# Side-chain swaps in an antibody Fv against nuclear transport factor 2

Target, nuclear transport factor 2 from Dictyostelium discoideum: MQSVDPQVVGVGKQFVEHYYGIFDSNRAGLTQIYQQQTTLTWEGKFLSGADAIVKHIVELPFQQTNRKINSIDCQQTYQPGIMITVTGTLIIDGEAKNQLKFVQVFNLASNNGSFLLINDFFRLVLD

Starting Fv, numbered sequentially along each chain: VH: EVQLVQSGAEVKKPGESLKISCKASGYRFTNYWINWVRQMPGKGLEWMGRIYPGDSDTNYAGKFKDQVTISADKSISTAYLQWSSLKASDTAMYYCARHYDDSRGYFDYWGQGTLVTVSS VL: DIQMTQSPSSLSASVGDRVTITCRASQDISNYLNWYQQKPGKAPKLLIYDASYLETGVPSRFSGSGSGTDFTFTISSLQPEDIATYYCQQYKNLPYTFGQGTKVEIK

Folding the sequences together gives this model.
């Protein structure tokens, strides 16, 4: 009976719902998720620290986003923590014709009974 | 608290139209699929179709395609199931149910059901 | 469409008995299978997702196993509140399809 621990899957799913809930409603609110030790690679651009990351995200050239989640895969890491891979479709400014496929990877580290976002990778999947 | 609250029971005659509703609360309505499931008296569950309210993407089971219309109104967090002309064979319980993630198409919250009775 | 066949269609057991329900898919669905409980007059309730994972708040006497085409749902020690109809459901392909249900009663 080989399977991912249900607790690991549950934590990962809750994180993704929380993260995109904030991103898609008010991106500035991501200050409550990104840490000083967090790194983000956004379409190949490397950013370090909460201030730089949130500034980059807030300044993205669109007003609203929504997304359809296609998959969420979670695994426990030896750090310990949780690695999360998300695939889906990003819908920009309410326009069904402006749909972009994406992949995002989150690495959460365990910290005193909670989880902190440490690494974040975002990529559009362009053909 | 996540809730799906459906409209009340309906008694109709064949040929009449009907639109039943499923009002969502406690979560971000545009980020979850809403599914409609039929249960005929004394029978099992049948998936009818679904809508993604974020972009109105809609899928139907083949037997229900062109028999019903699934729609949503994002402004009031409400999904709808609609018939233009009811048949006696449409007598059933109708449930709405949500799921978030296509890779995990399981229905974690359900409405209470709407009983539709179609008789002469 | 993927056909889901449950067995048995009904069963009767005593409190404390182990109850086993099987579900067979007409083609390989990997582990994309869920189990629901429906008590009389109520909406279905998700018990098990992805063949073997318990939904939050579901008692540990419920379990599921299987992969591919053959799946098993088990109640390790039947309780009076477990009187219900149980459904398997695949989500490998649209349309989503359910088994015909298994009615569980107490002797």
């Amino acid at each position: 009976m080989q399977s991912v621990d249900p607790q690991v899957v549950g934590v990962g799913k809750q994180f993704v719902e929380h993260y995109y809930g904030i991103f898609d409603s008010n991106r500035a609110g991501l200050t409550q998720i990104y840490q000083q030790q967090t790194t983000l690679t956004w379409e190949g651009k490397f950013l370090s620290g909460a201030d730089a990351i949130v500034k980059h995200i807030v300044e993205l050239p669109f007003q609203q986003t929504n997304r359809k989640i296609n998959s969420i895969d979670c695994q426990q890491t030896y750090q310990p923590g949780i690695m999360i891979t998300v695939t889906g479709t990003l819908i920009i400014d309410g326009e069904a014709k402006n749909q972009l496929k994406f992949v995002q990877v989150f690495n959460l580290a365990s910290n005193n009974g909670s989880f902190l976002l440490i690494n974040d990778f975002f990529r559009l999947v362009l053909d | 608290e996540v809730q799906l609250v459906q409209s009340g029971a309906e008694v109709k005659k064949p040929g009449e139209s009907l639109k039943i509703s499923c009002k969502a609360s406690g979560y971000r309505f545009t980020n979850y699929w809403i599914n409609w499931v039929r249960q005929m008296p004394g029978k099992g569950l049948e998936w009818m179709g679904r809508i993604y309210p974020g972009d109105s993407d809609t899928n139907y089971a083949g037997k229900f395609k062109d028999q019903v219309t699934i729609s949503a109104d994002k402004s009031i967090s409400t999904a709808y199931l609609q018939w233009s002309s009811l048949k006696a064979s449409d007598t059933a319980m109708y449930y709405c149910a949500r799921h978030y993630d296509d890779s995990r198409g399981y229905f974690d919250y359900w409405g209470q059901g709407t009983l539709v009775t179609v008789s002469s | 469409d993927i056909q889901m066949t449950q067995s048995p269609s009904s069963l009767s057991a005593s409190v404390g008995d182990r109850v086993t329900i099987t579900c067979r898919a007409s083609q390989d669905i990997s582990n994309y299978l869920n189990w629901y409980q429906q008590k009389p007059g109520k909406a279905p309730k998700l018990l098990i997702y992805d063949a073997s994972y318990l939904e939050t708040g579901v008692p540990s006497r419920f379990s599921g196993s299987g992969s591919g085409t053959d799946f098993t749902f088990t109640i390790s020690s039947l309780q009076p509140e477990d009187i219900a109809t149980y459904y398997c459901q695949q989500y490998k392909n649209l349309p989503y399809t359910f088994g015909q249900g298994t009615k569980v009663e107490i002797k």

All structures, and every gain, loss or tie in binding, were computed rather than measured.

## VH R28Y

The binder with VH R28Y was predicted to be as poor a hit as the starting template. Neither arginine nor tyrosine at this CDR-H1 position gave a reliable pose, and the swap was dropped.

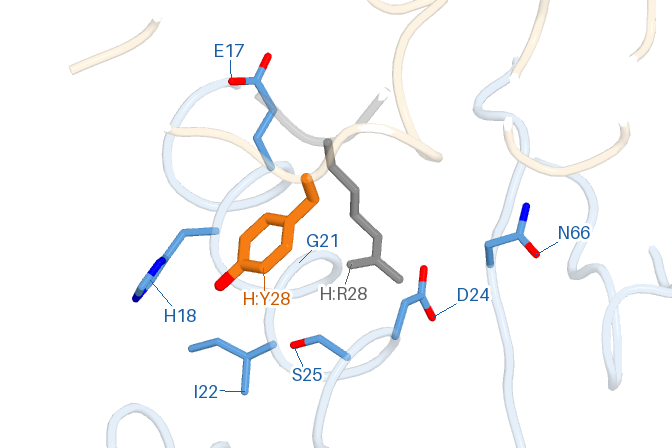
VH R28Y (old side chain gray, new orange) beside target residues (blue) including G21, D24 and S25. Each close-up shows one of several predicted models, with close polar atoms joined by dashes; only those that persist from model to model count as bonds in the text.

## VH R104T and VL S30R

In the model, VH R104T with VL S30R appeared to boost binding greatly, and this variant became the template. A credible pose emerged, with VH T104 in CDR-H3 grazing target K13 and VL R30 in CDR-L1 making no lasting contact. Removing a positive charge near that lysine may have relieved repulsion, but neither swap was tested alone.

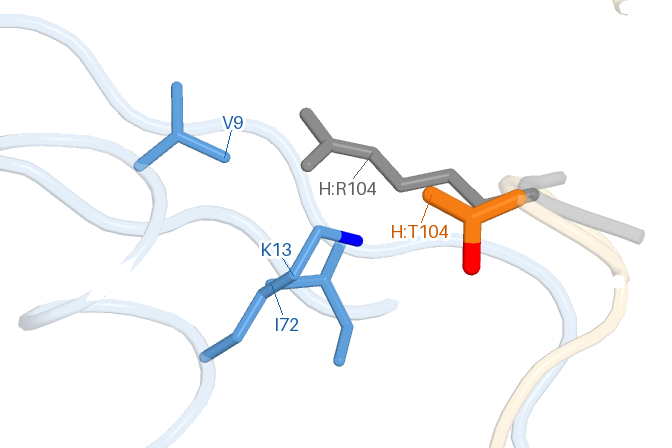
VH R104T with target V9, K13 and I72.

## VH T104S, D108Q and Y109H

The VH T104S, D108Q and Y109H variant was predicted to bind about as well as the template, which stayed. VH S104 hydrogen-bonded to target K13, while the other two positions made no stable contact before or after. New hydrogen bonds may have been offset by losses, including the backbone bond between VH D102 and target I69.

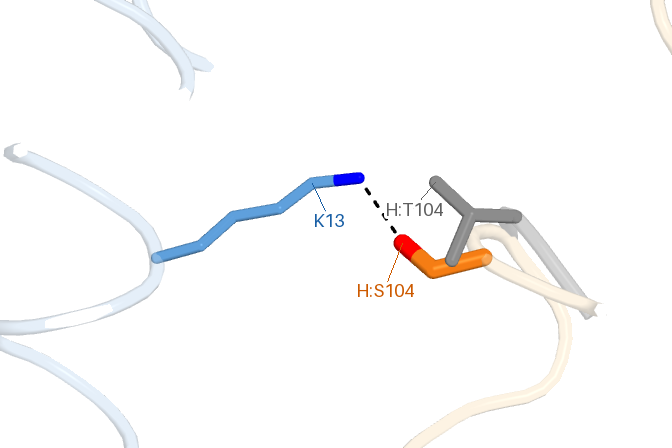
VH T104S with target K13.

## VH R28F, N31R and D101Q

Scored against the target, VH R28F, N31R and D101Q brought a large loss in predicted affinity and were discarded. No reliable pose remained. In the template, VH R28 had rested against target D24 and S25, VH N31 had hydrogen-bonded to target D24 and N66, and VH D101 had formed a salt bridge with target K13. Disturbing any of these polar pairings could have been responsible.

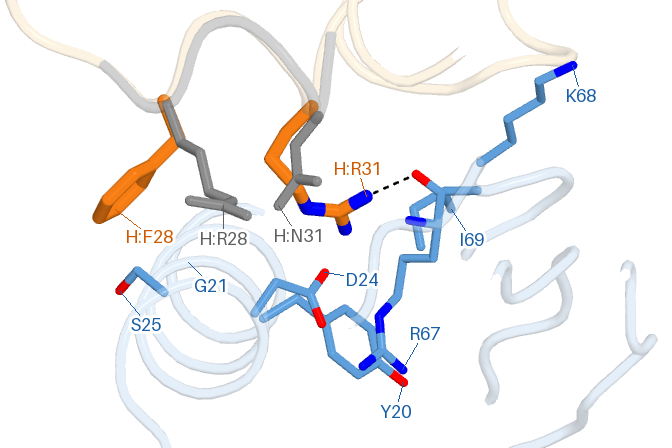
VH N31R and R28F with target residues including Y20, D24 and S25.

## VH N31S and T104W, VL D50Y and Y53N

With VH N31S and T104W plus VL D50Y and Y53N, computed affinity rose slightly, and all four entered the template. VH W104 lay against target V9 and hydrogen-bonded to the target I72 backbone, a setting suited to tryptophan's broad ring and NH donor. The shorter VH S31 gave up hydrogen bonds to target D24 and N66. In CDR-L2, VL N53 touched only target P6, and position 50 still lacked a steady partner. Gains and losses may have nearly cancelled.

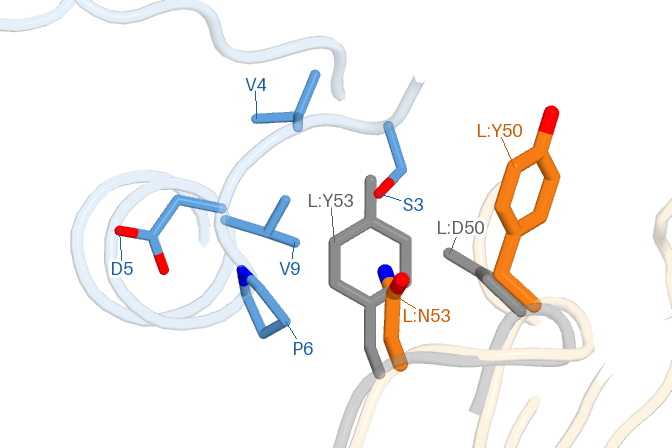
VL Y53N and D50Y with target S3, V4, D5, P6 and V9.

## VH D102Q and VL N53Y

The variant with VH D102Q and VL N53Y was predicted to engage the target more strongly than the template, and replaced it. The restored tyrosine again covered target V4, P6 and V9, a nonpolar patch suited to an aromatic ring, and hydrogen-bonded to that V4's backbone. VH Q102 kept the backbone bond to target I69 and added one to target N70. Either swap could have contributed.

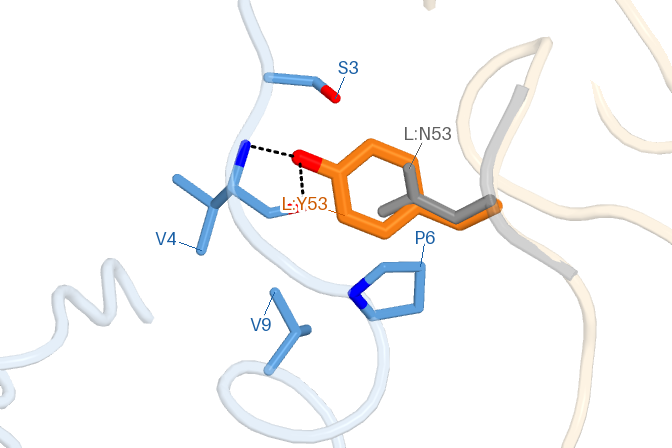
VL N53Y with target S3, V4, P6 and V9.

## VH S31N and Q102D, VL E55Q

The binder with VH S31N, VH Q102D and VL E55Q was a comparable predicted hit, leaving the template unchanged. VH N31 hydrogen-bonded to target N66 and the target Y20 backbone, but VH R28 lost its bonds to target T65 and N66. VH D102 kept the same backbone pairing as glutamine, and VL position 55 had no regular contact either way.

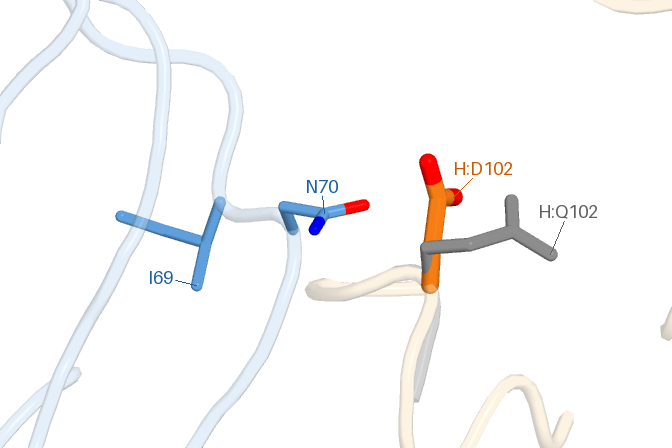
VH Q102D with target I69 and N70.

## VH Q102Y and S103T

Computationally, VH Q102Y with S103T appeared to compromise binding severely, and both were rejected. The template residues had paired backbone to backbone with the target strand at I69 and N70, but the variant had no dependable pose. A bulky ring or a branched threonine may have crowded that close pairing.

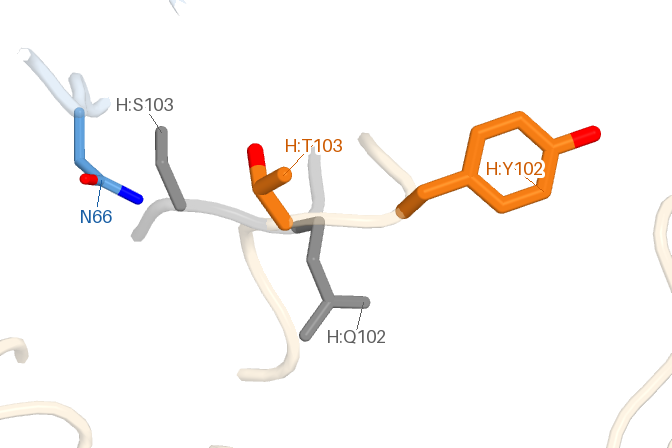
VH S103T and Q102Y with target N66, the old binder laid onto the new pose.

## VH S31N

The VH S31N variant was modelled as a slightly worse binder than the template and was not kept. Asparagine hydrogen-bonded to target N66, which serine had only brushed, while VH R28 again lost its bonds to target T65 and N66. That loss had been tolerated earlier, so the contacts did not fully explain the dip.

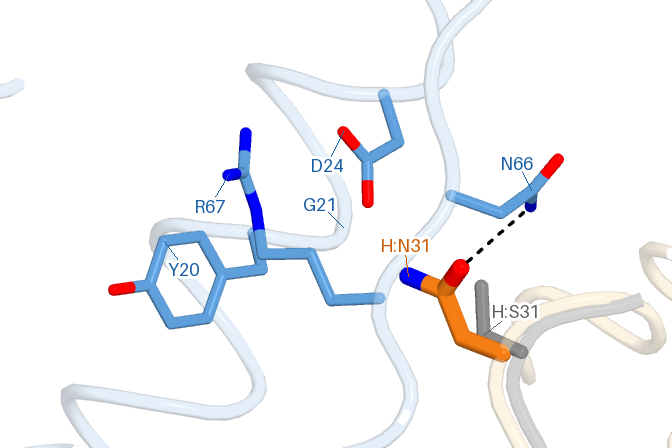
VH S31N with target Y20, G21, D24, N66 and R67.

## VH S31N and VL E55Q

Scored against the target, VH S31N with VL E55Q showed essentially no change in predicted affinity, and the template stood. VH N31 now hydrogen-bonded to target Y20, D24 and N66, while VL Q55 found no steady partner. Bonds from VH R28 to target T65 and from VH D55 to target Q99 disappeared, perhaps evening the balance.

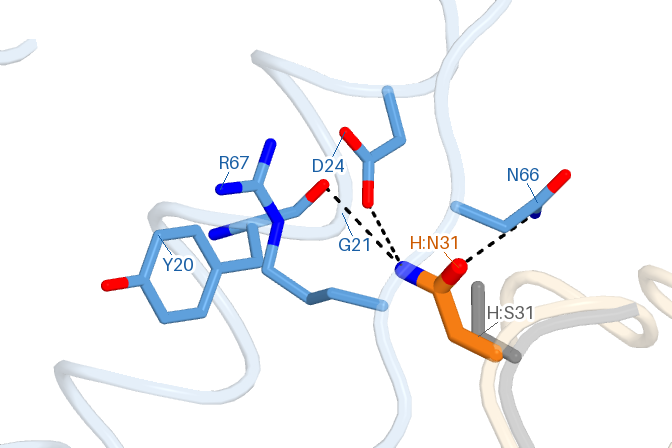
VH S31N among target Y20, G21, D24, N66 and R67.

## VL Y50W

When the binder was modified through VL Y50W, its computed affinity held steady, and the swap was set aside. Neither ring touched the target consistently. Elsewhere, VH W104 gained packing against target K13, and VL Y53 lost its packing against target V4.

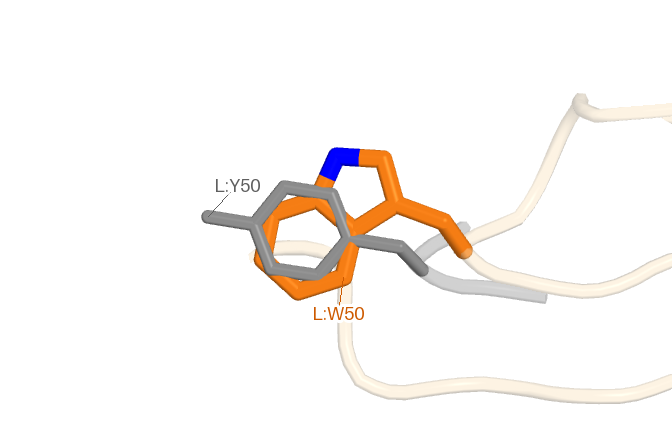
VL Y50W, with no target residue near enough to draw.

## VH S31N and Q102E, VL Y50W

The variant with VH S31N, VH Q102E and VL Y50W engaged the target more strongly in the model and became the template. VH N31 hydrogen-bonded to target Y20, D24 and N66, VH E102 preserved the strand pairing, and VL W50 made no lasting contact. VH R98 gained a salt bridge with target E17, and VH Y52 settled against target R67. Neither S31N nor Y50W had helped alone, suggesting that the glutamate or the combination mattered.

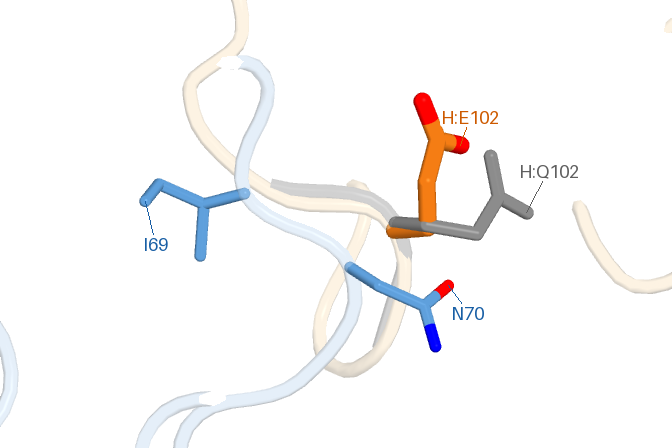
VH Q102E with target I69 and N70.

## VH Y52T

The binder with VH Y52T was a far weaker predicted hit than the template and was dropped. This CDR-H2 tyrosine had spread across target N66, R67, K68 and I91 and hydrogen-bonded to the target R67 backbone. Threonine was probably too small to span that surface, and no trustworthy pose survived.

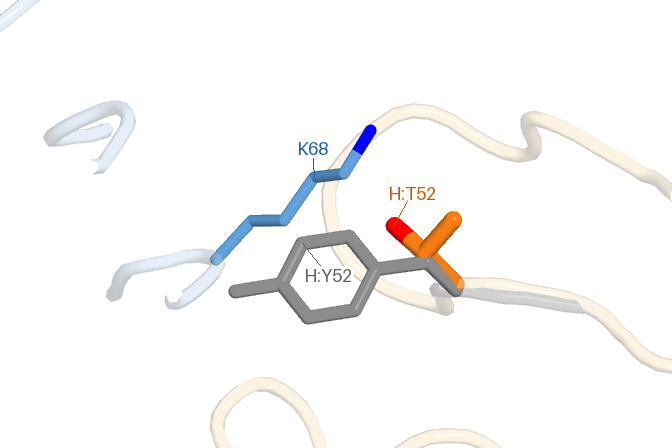
VH Y52T with target K68, the old binder laid onto the new pose.

## VH D55I and S103K

By the calculation, VH D55I with S103K appeared to weaken binding, so the template was retained. VH I55 still met target I91 and A96, but lacked aspartate's salt bridge to target K68 and hydrogen bond to target Q99. VH K103 traded a hydrogen bond to the target I72 backbone for a salt bridge with target D73. That bridge apparently could not cover the losses, which included some VH Y52 packing.

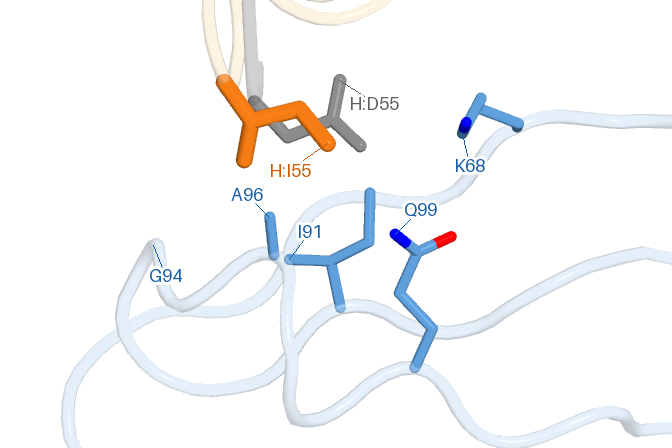
VH D55I with target K68, I91, G94, A96 and Q99.

## The resulting design

The best design came from the VH S31N, VH Q102E and VL Y50W variant and was predicted to bind far better than the start. Its net swaps were VH D102E and R104W, and VL S30R and D50W.

Final Fv: VH: EVQLVQSGAEVKKPGESLKISCKASGYRFTNYWINWVRQMPGKGLEWMGRIYPGDSDTNYAGKFKDQVTISADKSISTAYLQWSSLKASDTAMYYCARHYDESWGYFDYWGQGTLVTVSS VL: DIQMTQSPSSLSASVGDRVTITCRASQDIRNYLNWYQQKPGKAPKLLIYWASYLETGVPSRFSGSGSGTDFTFTISSLQPEDIATYYCQQYKNLPYTFGQGTKVEIK

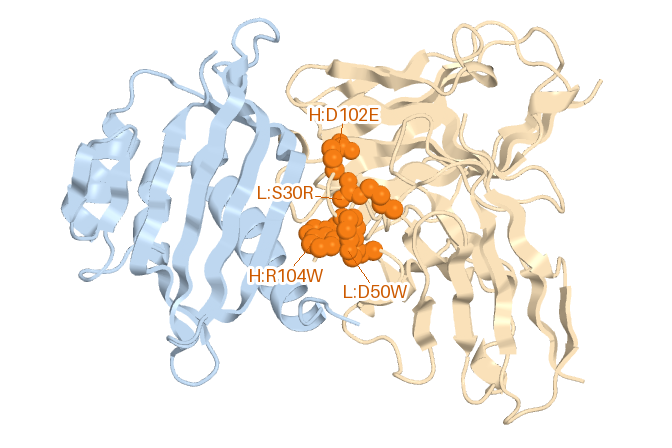
The whole complex, target pale blue and binder pale orange, with side chains that differ from the start as orange spheres.

## What the predictions favored

The predictions favored a CDR-H3 backbone paired with target I69 and N70, with glutamate, glutamine or aspartate at VH 102 and a small serine at VH 103. Aromatic rings supplied much of the packing: VH Y52 around target R67, VH Y100 between the target's helix and strand, and VH W104 and VL Y53 at target V9. Charges were matched, with VH D55 and D57 facing target K68, VH D101 facing target K13, and VH R98 facing target E17. Polar VH R28 and N31 held the area around target D24.

The predictions argued against shrinking VH Y52. Less certainly, because these were changed in groups, they disfavored arginine at VH 104, extra bulk from tyrosine and threonine at VH 102 and 103, and removing the acids that met the target's lysines.